User: What surface does this minibinder cover on its target, a winged helix-turn-helix domain-containing protein from Streptomyces shenzhenensis?

Target: MTDGHRPAGRLALHPDTRAVTLDGRTVRLSRKEFQLLALFVAEPDTVHTAAELVRRVWHAPPLPEAGPAVDVEVARLRAKLGFPPFLHGRRGAGYRLDASALSEAGPADAEGADPE

Starting binder: MSRYRLSREMAAEVRDYIERVDDGNPRRTWRRLRRRFPGMPLEVLFLLLRLYSDSVPDNAREFWREIRQ

Model: It covers a mostly helical patch where the target's nonpolar Trp58, Leu63, Pro68, Ala69, Val70 and Val72 are bordered by charged residues, including Arg31, Lys32, Glu33, Glu73 and Arg76. The binder uses mainly its first and third helices and the loop after the third. All structures and outcomes here are computed predictions, not measurements.

User: Each round's swaps are made on the best binder so far, the current lead. What does R15A do?

Model: In the binder's first helix, Arg15 forms salt bridges with target Glu33 and Glu73 and touches Val72 and Arg76. The swap ranks higher and becomes the current lead. Alanine touches only Arg76, so relief of repulsion between the arginines may outweigh the lost bridges.

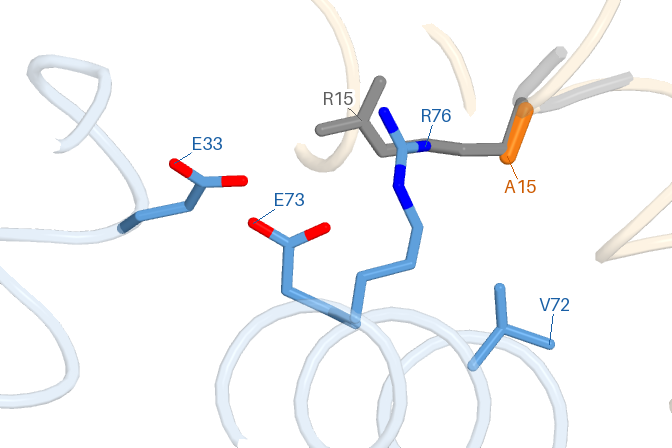
R15A is shown with the old side chain gray, the new one orange, and target Glu33, Val72, Glu73 and Arg76 blue. These views use one predicted model apiece and draw its polar contacts as dashes; a bond that most other predictions lack is treated as absent in the text.

User: And E43D, in the third helix?

Model: Glu43 only grazes target Leu63. The ranking hardly moves, so the lead stays. Aspartate rests against Leu63, apparently adding little.

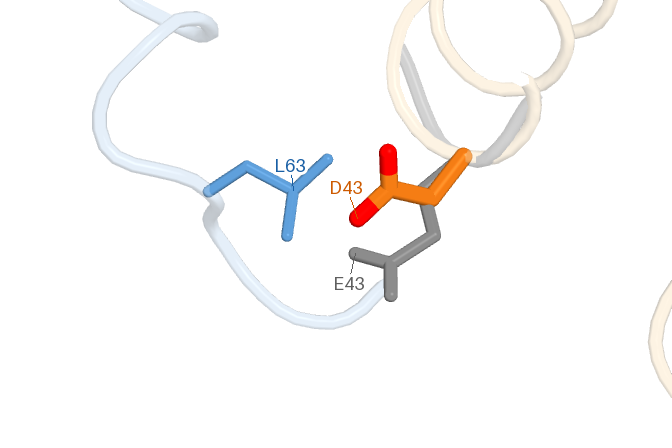
E43D is shown beside target Leu63.

User: What about R8V, in the first helix?

Model: Arg8 touches target Pro68 and pairs with Asp71. The variant ranks about level and is set aside. Valine retains only Pro68, suggesting the salt bridge is dispensable.

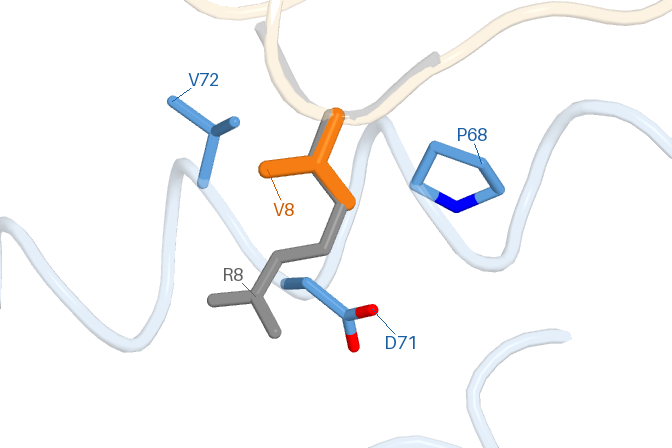
R8V appears with target Pro68, Asp71 and Val72.

User: How do L48N and L51Y fare together?

Model: Both third-helix leucines touch target Ala69, and Leu51 also meets Trp58 and Val70. The pair ranks far lower, with no reliable placement of the binder. Polar groups probably suit this greasy patch poorly, though neither swap can be blamed alone.

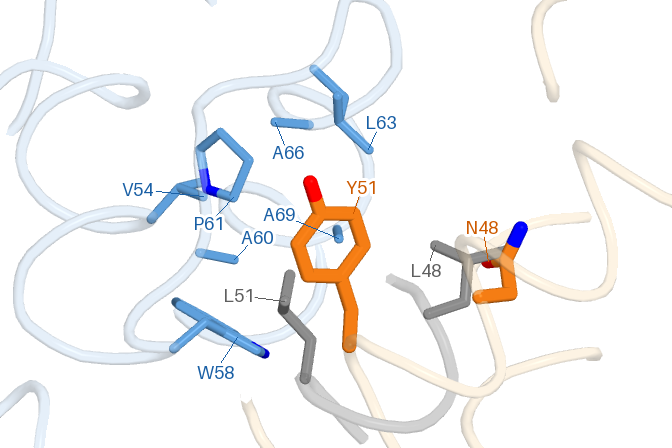
L48N and L51Y face target Val54, Trp58, Leu63 and Ala69.

User: And L6R with A15I?

Model: Binder loop residue Leu6 lies against target Glu65 and Pro68, and Ala15 against target Arg76. This round is expected to reduce affinity sharply. The complex is too uncertain to show which swap matters, or why.

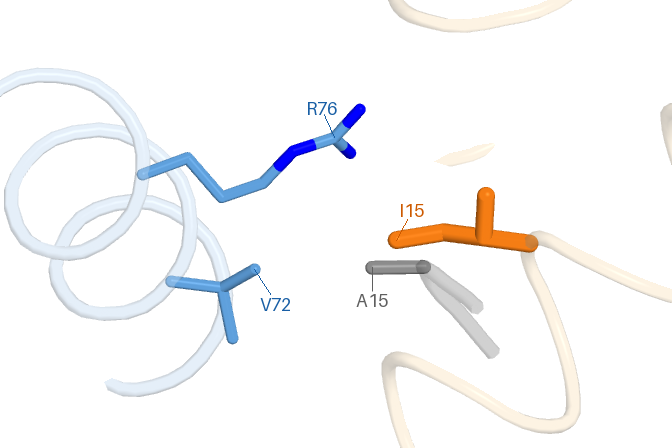
A15I is drawn near target Val72 and Arg76.

User: What happens with R50N, in the third helix?

Model: Arg50 hydrogen-bonds to the target backbone at Trp58 and His59, touches target Ala60, and bonds to Lys32 through its own backbone. The swap is expected to enhance affinity and is carried forward. Asparagine gives up His59 and Ala60 but nestles against Trp58 and adds a side-chain bond to Lys32. A short, neutral amide plausibly suits that lysine better than another positive charge.

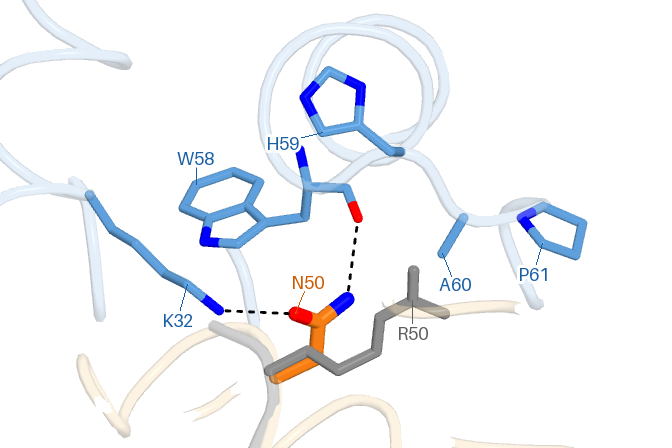
R50N sits among target Lys32, Trp58, His59 and Ala60.

User: And R61A, in the fourth helix?

Model: Binder Arg61 leans on target Pro61. The rank is essentially unchanged, and the lead stands. Alanine makes no lasting target contact, so this position seems peripheral.

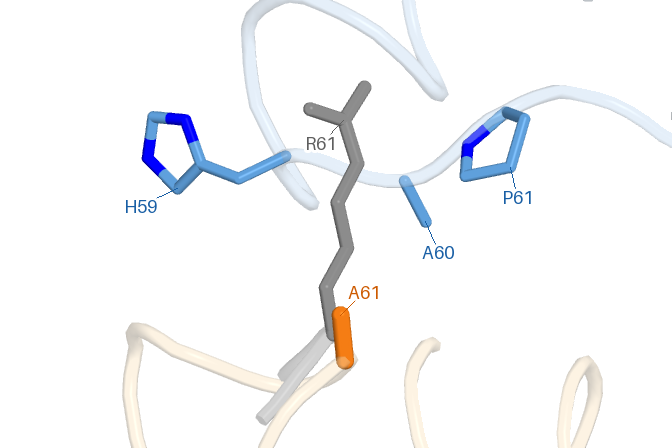
R61A appears beside target His59, Ala60 and Pro61.

User: What does N50Y do?

Model: Asn50 hydrogen-bonds to target Lys32 and Trp58. Tyrosine ranks far lower. It touches both but loses those bonds, and binder Leu51 slips off target Val70, suggesting the ring crowds the site.

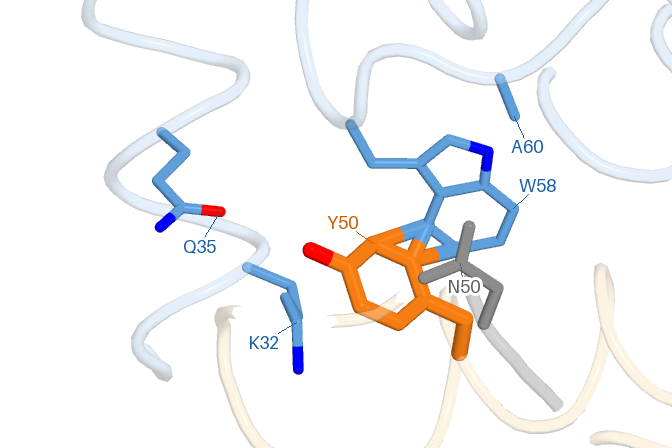
N50Y is shown with target Lys32, Gln35 and Trp58.

User: How about A60D?

Model: The binder's Ala60, in the fourth helix, just brushes target Trp58. The swap is expected to reduce affinity greatly. Aspartate finds no stable partner on the target, and the contacts leave the drop unexplained.

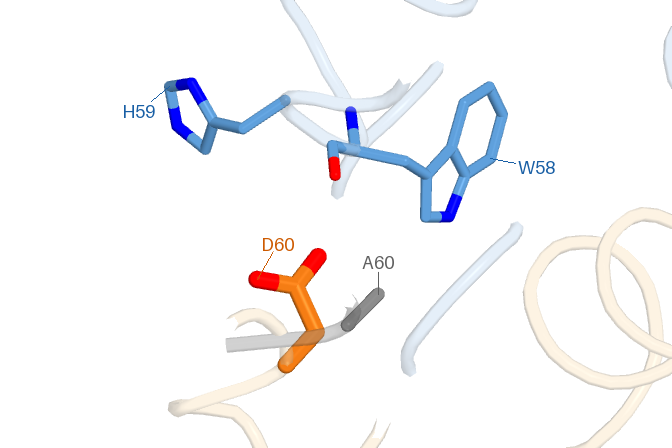
A60D is drawn with target Trp58 and His59.

User: And A12Q?

Model: Ala12, in the first helix, meets target Val72. The result is roughly a tie, so alanine stays. Glutamine makes the same contact, its extra length apparently unused.

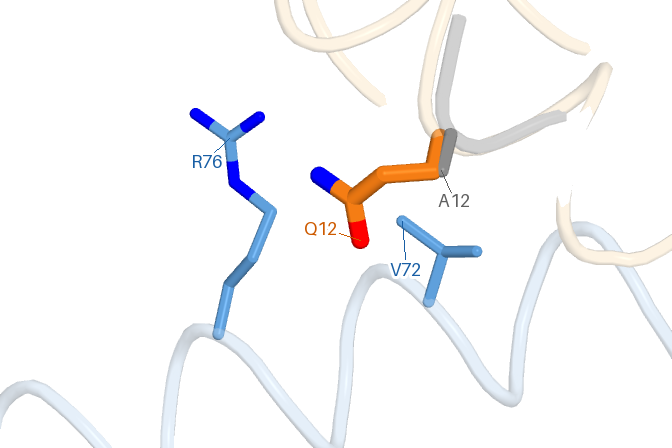
A12Q lies near target Val72 and Arg76.

User: What comes of combining R8V and Y52R?

Model: In the current lead, Arg8 touches target Asp71 and sits near the like-charged Arg91. Third-helix Tyr52 bonds to the backbone of target Ala69 and lies against Ala69, Val72 and Glu73. The pair ranks higher, and both swaps are kept. Val8 touches target Pro68, while Arg52 forms salt bridges with target Glu33 and Glu73, despite lying against Arg76. Those bridges are the likelier cause, since R8V alone changes little, albeit on an earlier lead.

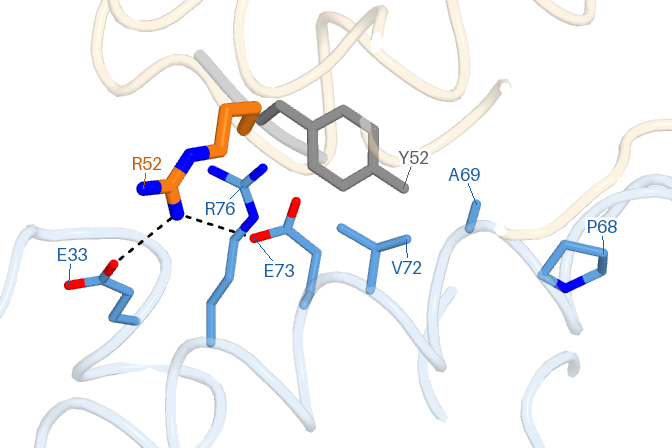
Y52R is shown among target Glu33, Ala69, Glu73 and Arg76.

User: What about L48F?

Model: Leu48 rests on target Ala69. Phenylalanine ranks lower. It keeps that contact, but binder Ser53 loses its backbone bond to target Lys32, so the bulkier ring may shift the fit.

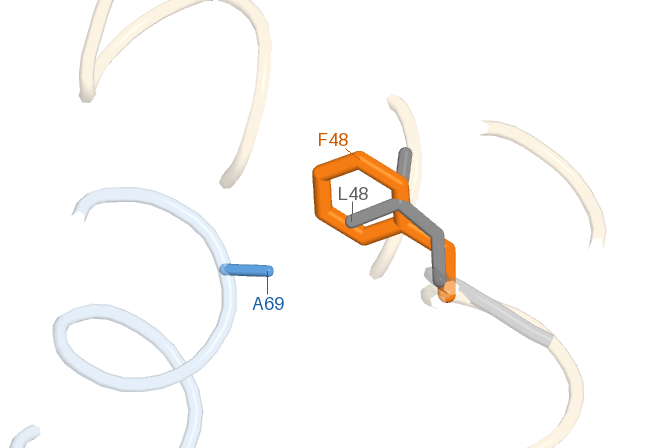
L48F appears against target Ala69.

User: And D16L, in the first helix?

Model: Asp16 forms a salt bridge with target Arg76. Predicted affinity holds about steady, leaving the lead in place. Leucine has no consistent target contact, which suggests the bridge contributes little.

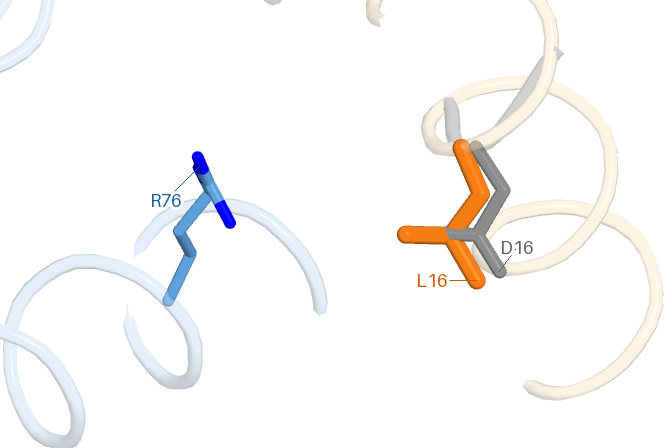
D16L is drawn beside target Arg76.

User: How does L51K fare?

Model: Leu51 sits among target Trp58, Ala69, Val70 and Glu73, its backbone bonded to Trp58. Lysine ranks far lower. No dependable binding arrangement emerges, probably because burying a charge in this largely nonpolar spot is costly.

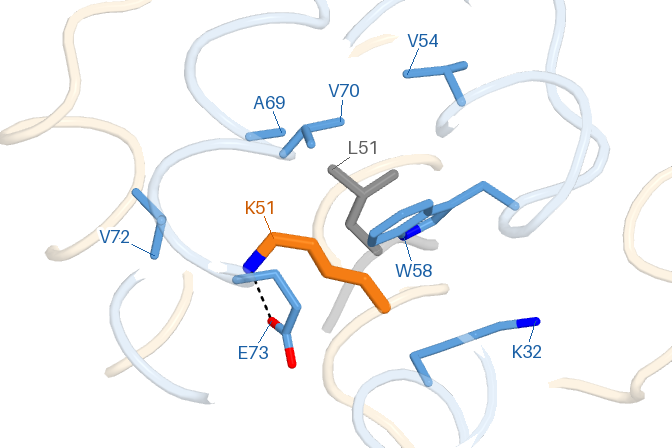
L51K is shown with target Trp58, Ala69, Val70 and Glu73.

User: And S7Q with L47I?

Model: Binder loop residue Ser7 skims target Pro68, while third-helix Leu47 contacts target Val54, Leu63, Glu65 and Ala69. Together the swaps are expected to reduce affinity substantially. Gln7 settles on Pro68, Ile47 trades Val54 and Glu65 for Ala66, and binder Leu6 loses its contacts. Isoleucine's branching near the backbone may disturb the fit, but the swaps' effects cannot be separated.

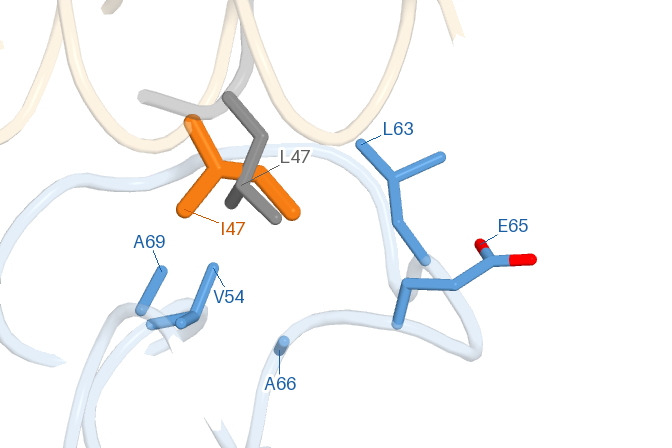
L47I sits among target Val54, Leu63, Glu65, Ala66 and Ala69.

User: What does L51W do?

Model: Leu51 occupies the space between target Trp58, Ala69, Val70 and Glu73. With tryptophan, the design ranks far lower and cannot be placed with confidence. The ring is presumably too large, so size seems to matter alongside polarity.

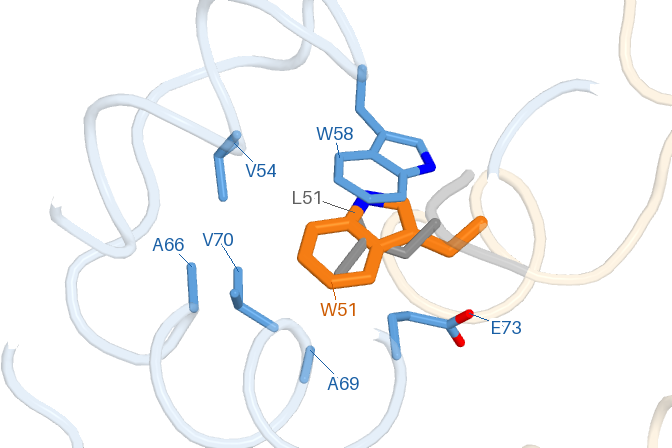
L51W appears with target Trp58, Ala69, Val70 and Glu73.

User: And D54P, in the loop after the third helix?

Model: Binder Asp54 touches target Ser30 and Arg31 and hydrogen-bonds to the backbone of Arg31 and Lys32. The swap is expected to reduce affinity steeply. Only a bond from the binder's backbone to Arg31 survives. Proline's side chain cannot hydrogen-bond, which likely explains the loss, and its rigidity may contribute.

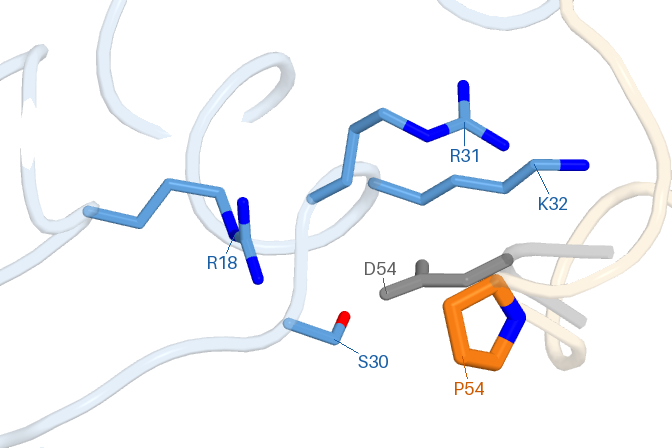
D54P is drawn near target Ser30, Arg31 and Lys32.

User: What about A11I, in the first helix?

Model: Ala11 scarcely reaches target Pro68, Ala69 and Val72. Isoleucine ranks lower. It presses on each, but binder Leu6 and Val8 lose target Pro68, and Leu47 loses target Val54, as though the added bulk props the surfaces apart.

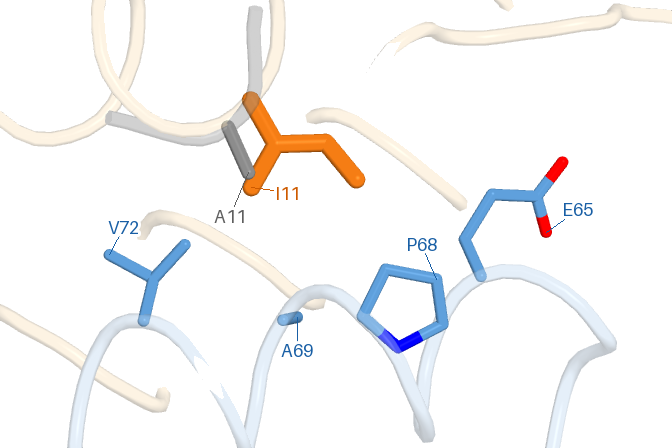
A11I faces target Pro68, Ala69 and Val72.

User: Which design comes out on top?

Model: The one carrying R15A, R50N, R8V and Y52R, which ranks far higher than the start and has a confidently predicted interface.

Its sequence: MSRYRLSVEMAAEVADYIERVDDGNPRRTWRRLRRRFPGMPLEVLFLLLNLRSDSVPDNAREFWREIRQ

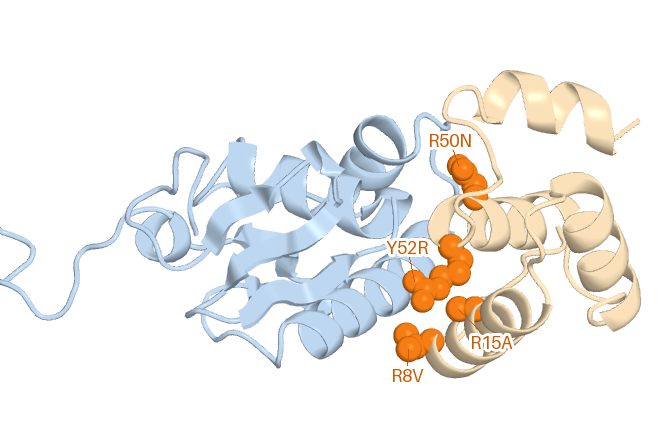
The whole complex shows the target in pale blue, the binder in pale orange, and side chains changed from the start as orange spheres.

User: So what does this target want from a binder?

Model: The predictions favor an interface carried by the binder's third helix, with leucines at 47, 48 and especially 51 covering the target's nonpolar patch around Trp58 and Ala69. Around that core, they favor a compact hydrogen-bonding Asn50 for target Lys32 and Trp58, Asp54 for the target backbone at Arg31 and Lys32, and probably a positive Arg52 for target Glu33 and Glu73. Alanine suits binder positions 11 and 15, while 8, 12, 16, 43 and 61 tolerate the swaps tried. The predictions argue against aromatic rings at 48, 50 or 51, lysine at 51, proline at 54, aspartate at 60 and extra bulk at 11.